# Fitting a minibinder to the helical face of a Listeria DUF3958 protein

A long helical surface that mixes aromatic rings with acidic side chains poses a double problem: a partner has to cover the nonpolar patches while leaving the charges paired or in contact with water. The target here, a DUF3958 family protein from Listeria, presented such a surface to a 69-residue minibinder made of two helices. All structures and binding effects described here were predicted by computation, and none was measured at the bench.

Target sequence: MNEWEKLNTQERVLLEQEDHIRQEIKQLSYIKAQYDSNLREGRNFIHECEQLFHKSDKPYFYQQAMDEFSYESRQAITYLEETEETTYREKKKMEQELNDVMHHKRKLALAAKESNL

Starting binder: DIAPFRRIERDESDLFDRIADGLEEEAEGSDDPDRREYVERLARKFSRFFAPDLRNRAKAIRFLERRER

Predicted complex (target, then binder):
């Protein structure tokens, strides 16, 4: 396999990987938005429970539920944010690799053109 | 590693179960029709809110599992 064919194969693989990473970023953004919405709506629901049941034998249960829900939801959102950061770094690395391959292909094309002269 | 994320989701699922049990207990203990009506309203709101949320959480876990490979 000559050098040009190796570079073409590398380029194709990198382009497929880049498309995959773009789709992952979109999916992560959507998932995170759902978690943000869930945190707001869940807090509203638990607050309503707290208001309705403040006279019951369990006045602190819903306050504790609110704290637990908020904490765990924020931990999940933080995990998703860290995953986004990792994915973005992978995307940047791949963009650099693709740029290097395309630069190398341009050099080979110029060398081939000069040989015909 | 996805294990910390799975633990968070399990803990929240357990919390939702505890809230559902609390709503059932309040409904069972109510002699007041107005209070029973409010509890039933909250139970319907719980069902409308948390059922779609559980599906979204399952999607997130499946996505993260695929990505970890």
């Amino acid at each position: 396999m000559n050098e040009w064919e190796k570079l073409n194969t590398q380029e194709r693989v990198l382009l497929e990987q880049e498309d995959h990473i773009r789709q992952e970023i979109k999916q992560l953004s959507y998932i995170k938005a759902q978690y943000d919405s869930n945190l707001r709506e869940g807090r509203n629901f638990i607050h309503e429970c707290e208001q309705l049941f403040h006279k019951s034998d369990k006045p602190y249960f819903y306050q504790q539920a609110m704290d637990e829900f908020s904490y765990e939801s924020r931990q999940a959102i933080t995990y998703l944010e860290e995953t986004e950061e990792t994915t973005y770094r992978e995307k940047k690395k791949m963009e650099q690799e693709l740029n290097d391959v395309m630069h190398h292909k341009r050099k080979l094309a110029l060398a081939a053109k000069e040989s015909n002269l | 590693d996805i294990a910390p994320f799975r633990r968070i989701e399990r803990d929240e699922s357990d919390l939702f179960d505890r809230i559902a049990d609390g709503l059932e207990e309040e409904a069972e203990g109510s002699d007041d029709p107005d209070r029973r009506e409010y509890v039933e309203r909250l139970a319907r709101k719980f069902s409308r809110f948390f059922a779609p949320d559980l599906r979204n959480r399952a999607k997130a876990i499946r996505f993260l599992e695929r990505r970890e490979r």

Each variant was made from and compared with the parent, the best design up to that point. Target residues are always labelled as such; all others belong to the binder.

## D1→N + I8→L + F50→M

With these replacements, computed binding went down. N1 kept the backbone hydrogen bond to target Y79, and L8 lay against target E72, Q75 and A76 as isoleucine had. The clearest local difference was that F50 had rested on target F45, whereas M50 found no lasting partner, suggesting that a flexible chain substituted poorly for the ring.

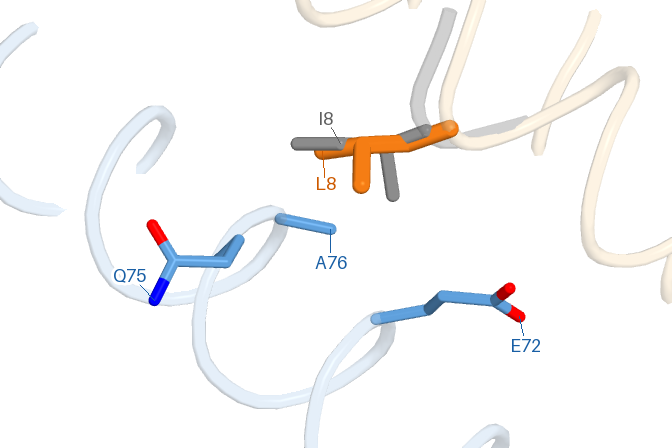
I8→L beside target E72, Q75 and A76, with the old side chain in gray, the new one in orange and target residues in blue. The close-ups each come from a single predicted structure, whose polar contacts are dashed; the description keeps to bonds found in a majority of the models.

## D11→E + A60→M

Predicted affinity decreased sharply. E11 still held a negative charge near target E72. A60 had fitted against target I31 and Y35; methionine exchanged the tyrosine for target L80. Meanwhile F5 lost target Y35 and L80, and E9 lost its hydrogen bond to target Y35. The longer side chain probably crowded the binder's first helix.

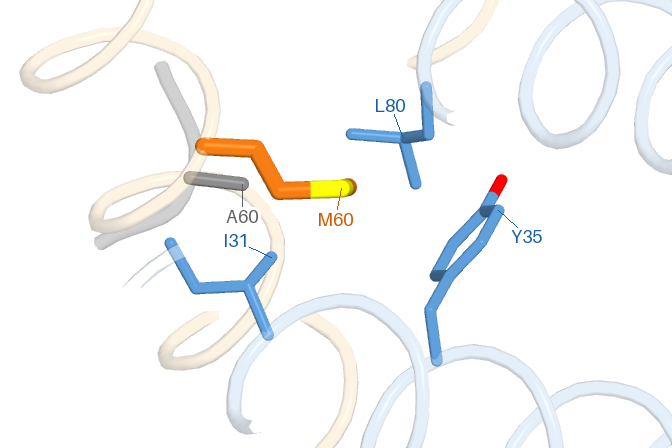
A60→M among target I31, Y35 and L80.

## D11→R + E12→H + R18→N

This combination was predicted to be harmful. R11 turned the repulsion with target E72 into a salt bridge, and H12 preserved hydrogen bonding to target S73. N18, however, gave up the salt bridge from R18 to target E68. That loss may have outweighed the new pairing, although the histidine could also have contributed.

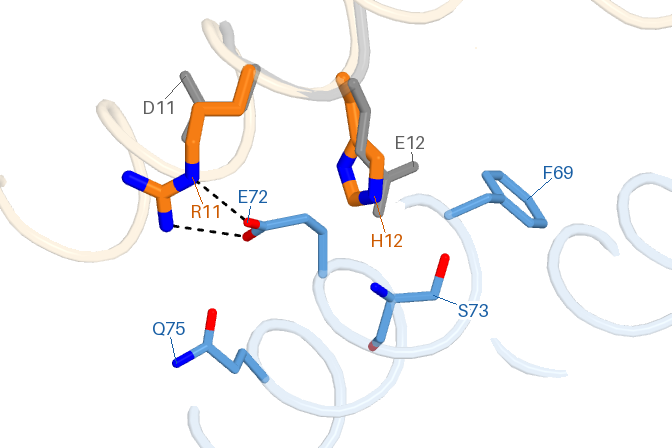
E12→H and D11→R with target F69, E72, S73 and Q75.

## V39→T + D53→Y

Computed binding fell for this pair. Threonine, similar to valine in shape but more polar, lost the contact with target F53. Y53 lay against target Y35 and N38 but lacked the aspartate's hydrogen bond to the latter. E9 also parted from target Y35, perhaps displaced by the incoming ring.

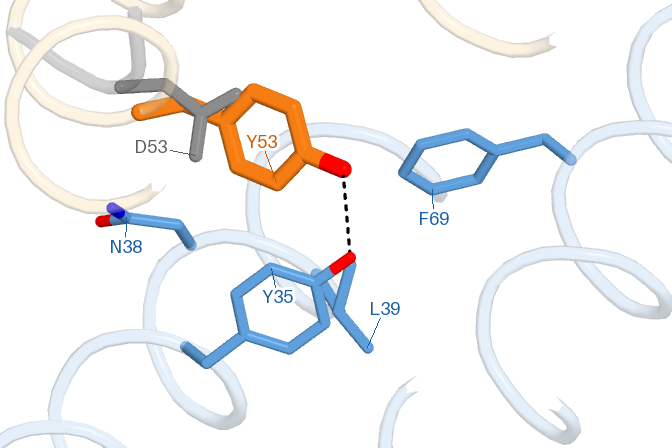
D53→Y near target Y35, N38, L39 and F69.

## G22→Q + V39→A

Predicted affinity was essentially unchanged, and the parent was retained. G22 had only grazed target K58 and Y62, while glutamine reached the rings of target F61 and Y62. A39 still met target F53. Contacts lost elsewhere, from F49 to target E41 and from A60 to target Y35, may have offset the added coverage.

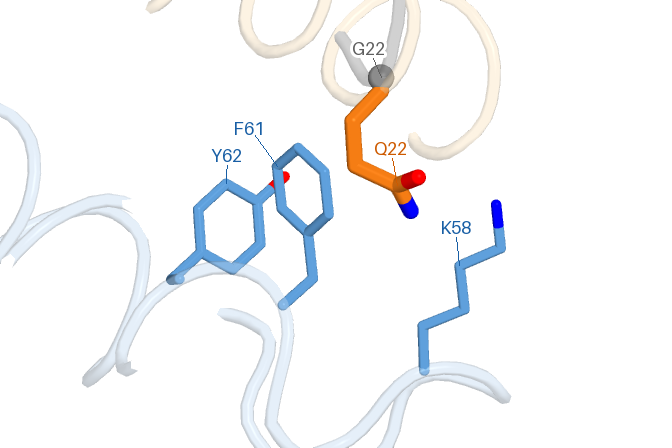
G22→Q beside target K58, F61 and Y62.

## K45→N + F63→D + R67→Y

Together these replacements were predicted to be very harmful. N45 lost both target F45 and the salt bridge to target E48. F63 had nestled among target E24, Q27, L28 and I31; aspartate merely brushed the glutamine. Y67 shifted to target H20 and Q23, abandoning the arginine's salt bridges to target E24 and E90. Any of these losses could have mattered.

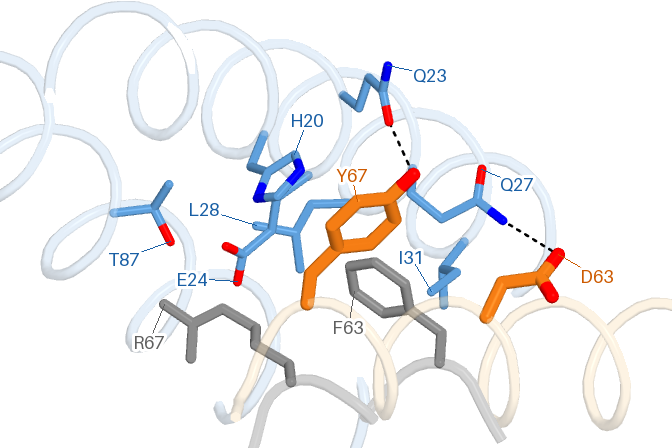
R67→Y and F63→D with target H20, Q23, E24, Q27, L28, I31 and T87.

## I2→D + A60→L

Computed binding dropped steeply. I2 had scarcely reached target Y79, so aspartate removed little direct contact. L60 behaved like the earlier methionine: it reached target L80, F5 lost that residue, and the hydrogen bond from E9 to target Y35 disappeared. The repetition suggested that bulk at position 60 competed with the binder's own side chains.

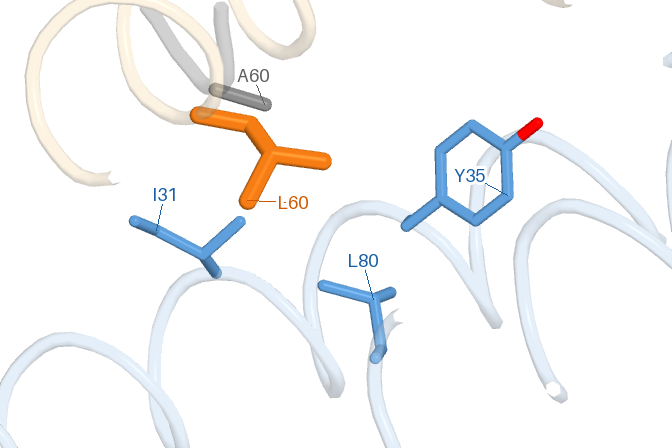
A60→L among target I31, Y35 and L80.

## F16→H + L23→S + R41→E

Predicted affinity decreased greatly. The complex could not be modelled reliably, so the new contacts were unknown. In the parent, F16 had covered target F69, L23 had touched target F45 and F53, and R41 had no regular partner. Putting polar groups in place of the hydrophobic ones that faced those rings was a plausible cause.

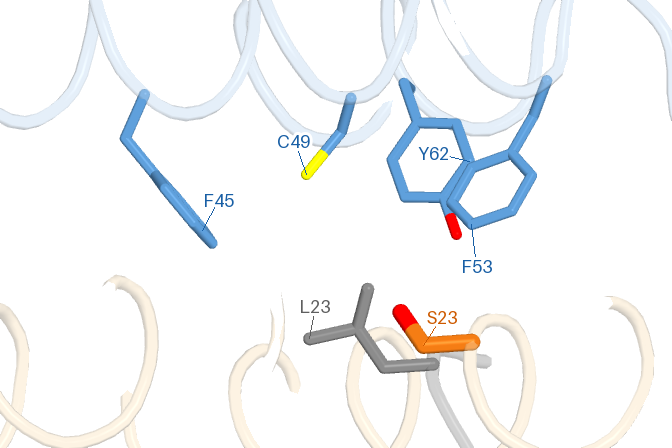
L23→S with target F45, C49, F53 and Y62.

## E25→S + R67→W

Computed binding went far down. S25 lost the salt bridge to target K58. Tryptophan spread across target I21, T83, T86, T87 and E90, but could not reproduce the arginine's ion pairs with target E24 and E90. Neither that broad contact nor a new bridge from R66 to target E24 appeared to compensate.

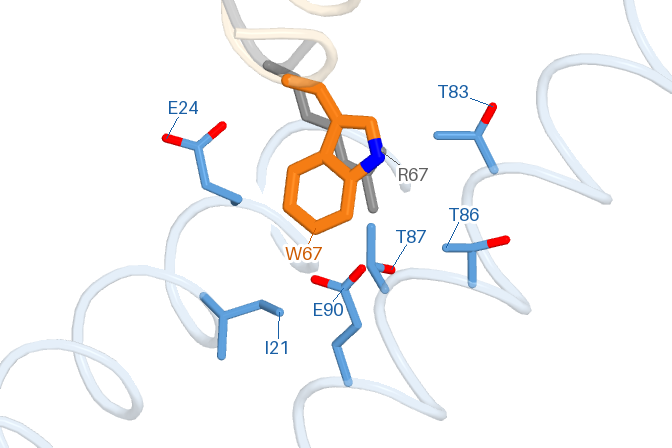
R67→W against target I21, E24, T83, T86, T87 and E90.

## E12→Y + D53→T + F63→V

This set was predicted to be harmful. Y12 stayed against target F69 and E72 but lost the glutamate's hydrogen bonding to target S73. T53 no longer hydrogen-bonded to target N38, and the smaller V63 kept target Q27, L28 and I31 but fell short of target E24. Each position gave something up, so the cause remained open.

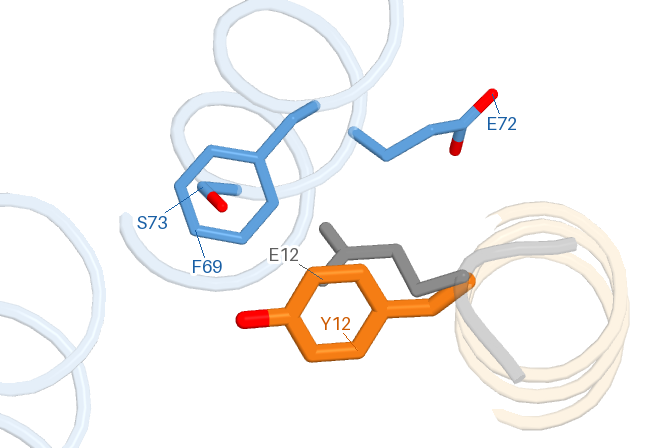
E12→Y beside target F69, E72 and S73.

## D11→N + E12→Y

Predicted affinity increased, and this variant became the parent. Where D11 had placed a like charge next to target E72, neutral asparagine made a hydrogen bond to it. Y12 rested on target F69, again without the bonds to target S73. Relief of repulsion and contact between aromatic rings were both reasonable explanations, but neither replacement was tested alone.

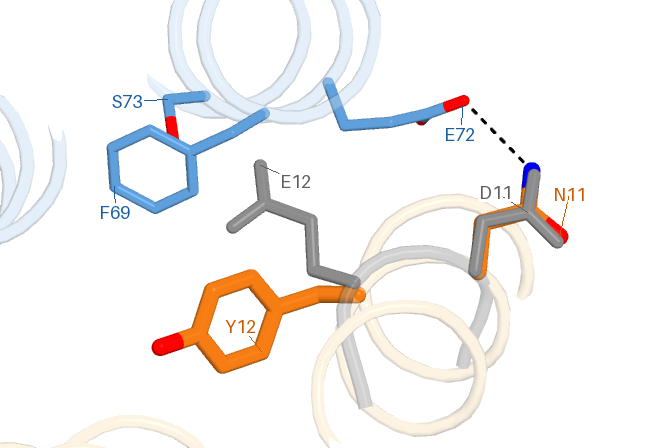
E12→Y and D11→N with target F69, E72 and S73.

## N56→Q + R57→N

Against the new parent, computed binding went down markedly. Q56 still touched target Q34, and N57 kept the arginine's contact with target Y35 while adding a hydrogen bond to it. E9 no longer lay against that tyrosine, but these modest changes did not explain so large a loss.

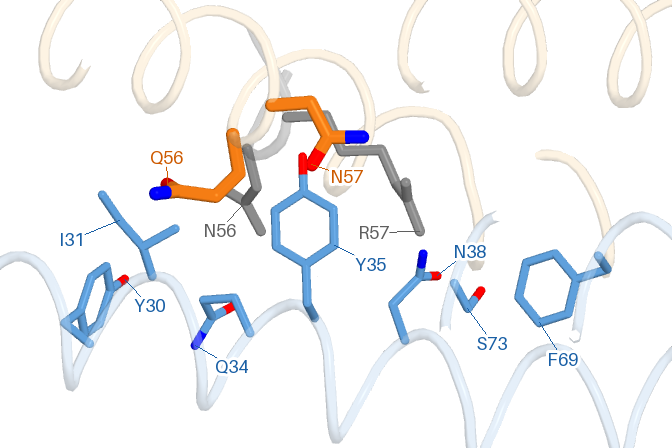
R57→N and N56→Q amid target residues including I31, Q34, Y35 and N38.

## D53→N + R67→Y

The pair lowered predicted affinity. N53 preserved the hydrogen bond to target N38. Y67 stayed against target E24 and T83 and hydrogen-bonded to target E24 and T87, yet the arginine's salt bridge was gone. A neutral donor seemed an incomplete substitute for positive charge at this acidic end of the site.

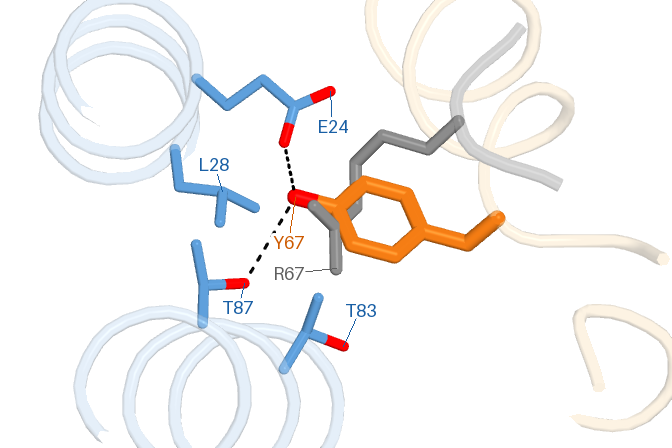
R67→Y near target E24, L28, T83 and T87.

## E9→A + R67→P

These replacements were predicted to be severely harmful. A9 lost the hydrogen bond and contact with target Y35, and P67 retained none of the arginine's partners. Proline, which lacks a backbone amide hydrogen, may also have disturbed the end of the helix. Y12 picked up a hydrogen bond to target Y35 without rescuing the variant.

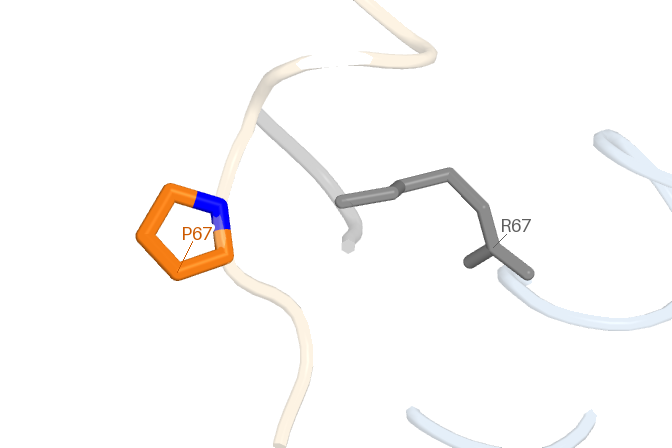
R67→P, with the old binder laid onto the new pose and no target residue near enough to draw.

## E9→V + F46→L

Computed binding declined. L46 maintained the contact that phenylalanine had made with target F45, whereas V9 hardly reached target Y35. A short, branched hydrocarbon could not accept the hydrogen bond that glutamate had, a likely cost, although removing the ring at position 46 may have added to it.

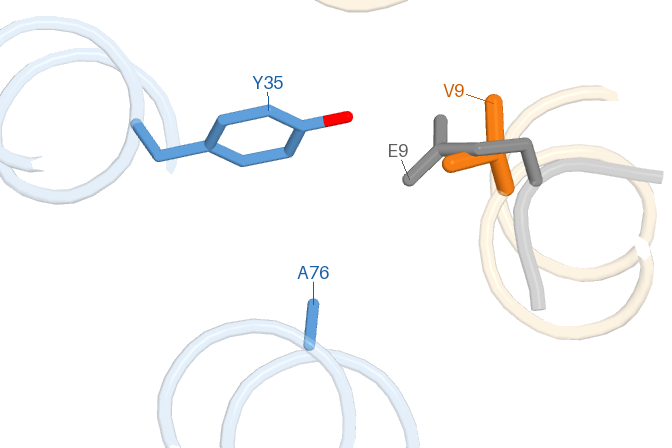
E9→V beside target Y35 and A76.

## P4→R + G22→Q + F49→L

Computed binding went up, and all three replacements passed into the new parent. P4 had had no stable partner, but arginine formed a salt bridge with target E82. Q22 again covered target F61 and Y62, while position 49 made no persistent contact before or after. Since G22→Q had brought no net gain alongside V39→A, its share was uncertain. Replacing proline and glycine may also have steadied the first helix.

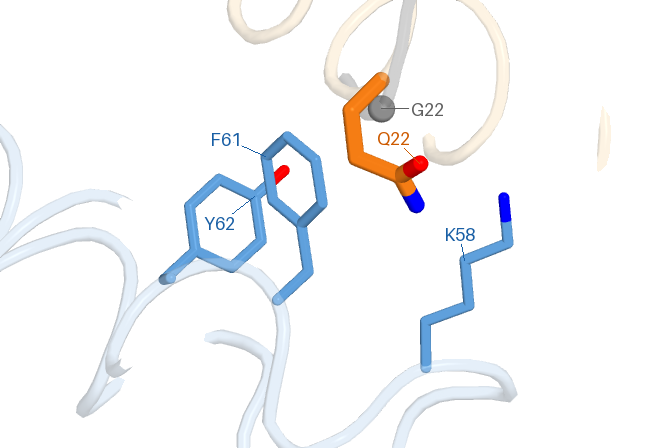
G22→Q with target K58, F61 and Y62.

## A3→D + P52→T

These changes were predicted to be harmless but brought no gain, and were not kept. Neither position engaged the target in either form. F50 lost target E41 and F45, while D53 no longer sat near the like charge of target E41; the effects may have cancelled.

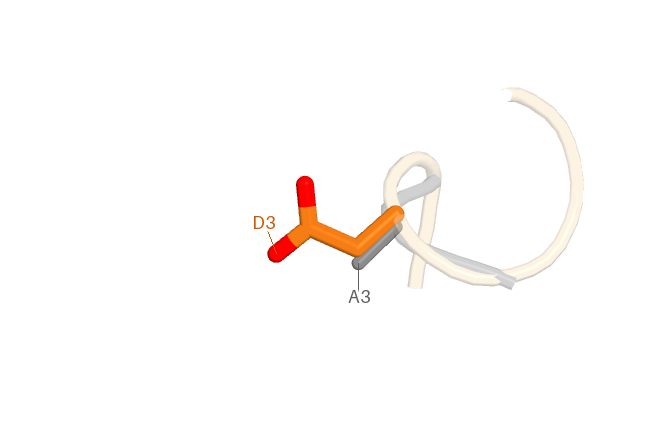
A3→D, with no target residue close enough to be shown.

## E9→Y + L42→Y

Predicted affinity decreased with the two tyrosines. L42 had touched target F45 and F53; Y42 traded the latter for target L52 and E48, hydrogen-bonding to that glutamate. Y9 lost the hold on target Y35 and found no other. The gains around position 42 apparently did not repay the losses.

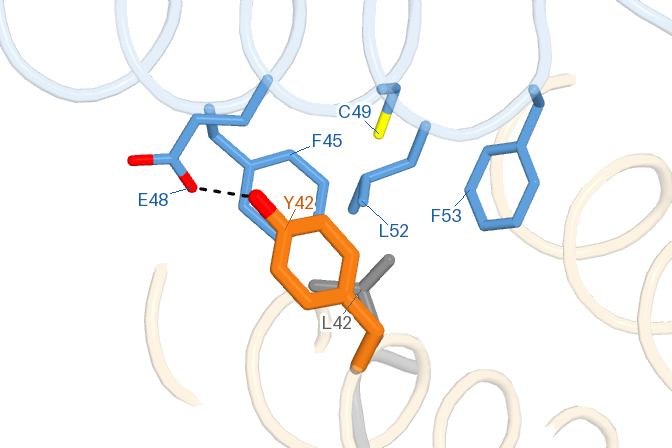
L42→Y among target F45, E48, C49, L52 and F53.

## E9→W + A60→Y

This variant had lower computed binding than the parent. W9 touched target Y35 without the glutamate's hydrogen bond. Y60 reached beyond target I31 to target Y79 and L80, while F5 lost target Y35 and F50 lost target E41 and F45. Once more, added bulk seemed to win contacts at the expense of existing ones.

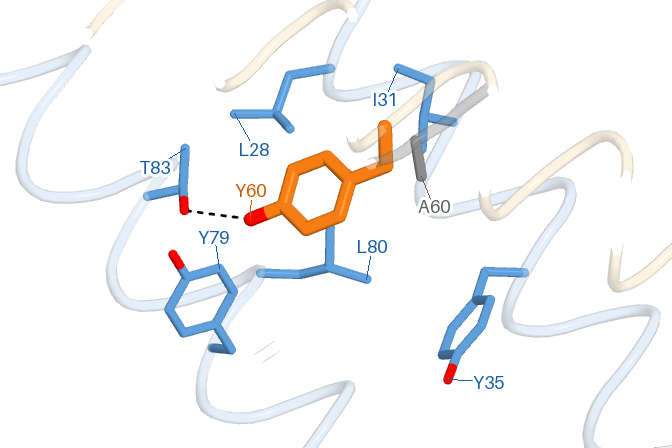
A60→Y with target L28, I31, Y35, Y79, L80 and T83.

## The resulting design and the preferences of the site

The best design overall carried P4→R + D11→N + E12→Y + G22→Q + F49→L. Its predicted affinity exceeded that of the starting binder, and its interface was modelled with confidence.

Final binder: DIARFRRIERNYSDLFDRIADQLEEEAEGSDDPDRREYVERLARKFSRLFAPDLRNRAKAIRFLERRER

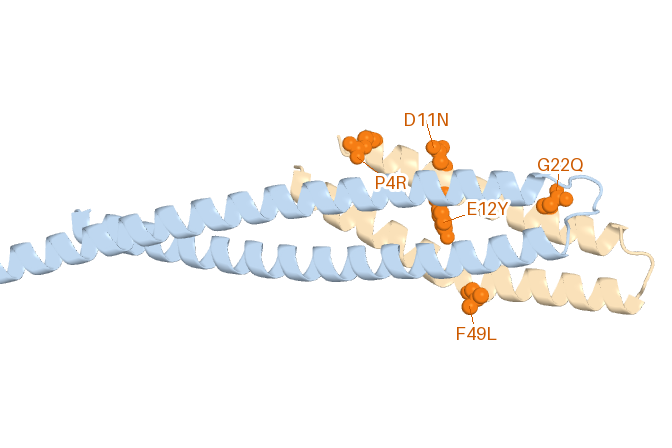
The whole final complex, with the target in pale blue, the binder in pale orange and side chains that differ from the start as orange spheres.

The predictions favored a hydrophobic strip along both binder helices. F5 covered target Y35, A76, Y79 and L80; Y12 and L15 met target F69; L23, L42, F46 and F50 gathered around target F45; and F63 lay against target L28 and I31. Variants that put polar residues at positions 16, 23 or 63 fared especially badly.

Around that strip, the predictions favored side chains that complemented the target's acids: R4 for target E82, R18 for target E68, K45 for target E48, and R67 for target E24 and E90. Beside target E72, the preferred design used a neutral amide at position 11. It also kept E9 hydrogen-bonded to target Y35 and D53 to target N38, and laid Q22 over target F61 and Y62.

The changes to avoid, according to the predictions, were enlarging A60, removing the charge of R67 and replacing E9, since every variant that did so lost computed binding. Because replacements always came in groups, these preferences remained inferences from recurring patterns. Their common lesson was that a larger side chain making new contacts tended to lower predicted affinity when it also displaced a neighbor or broke a well-matched polar pair.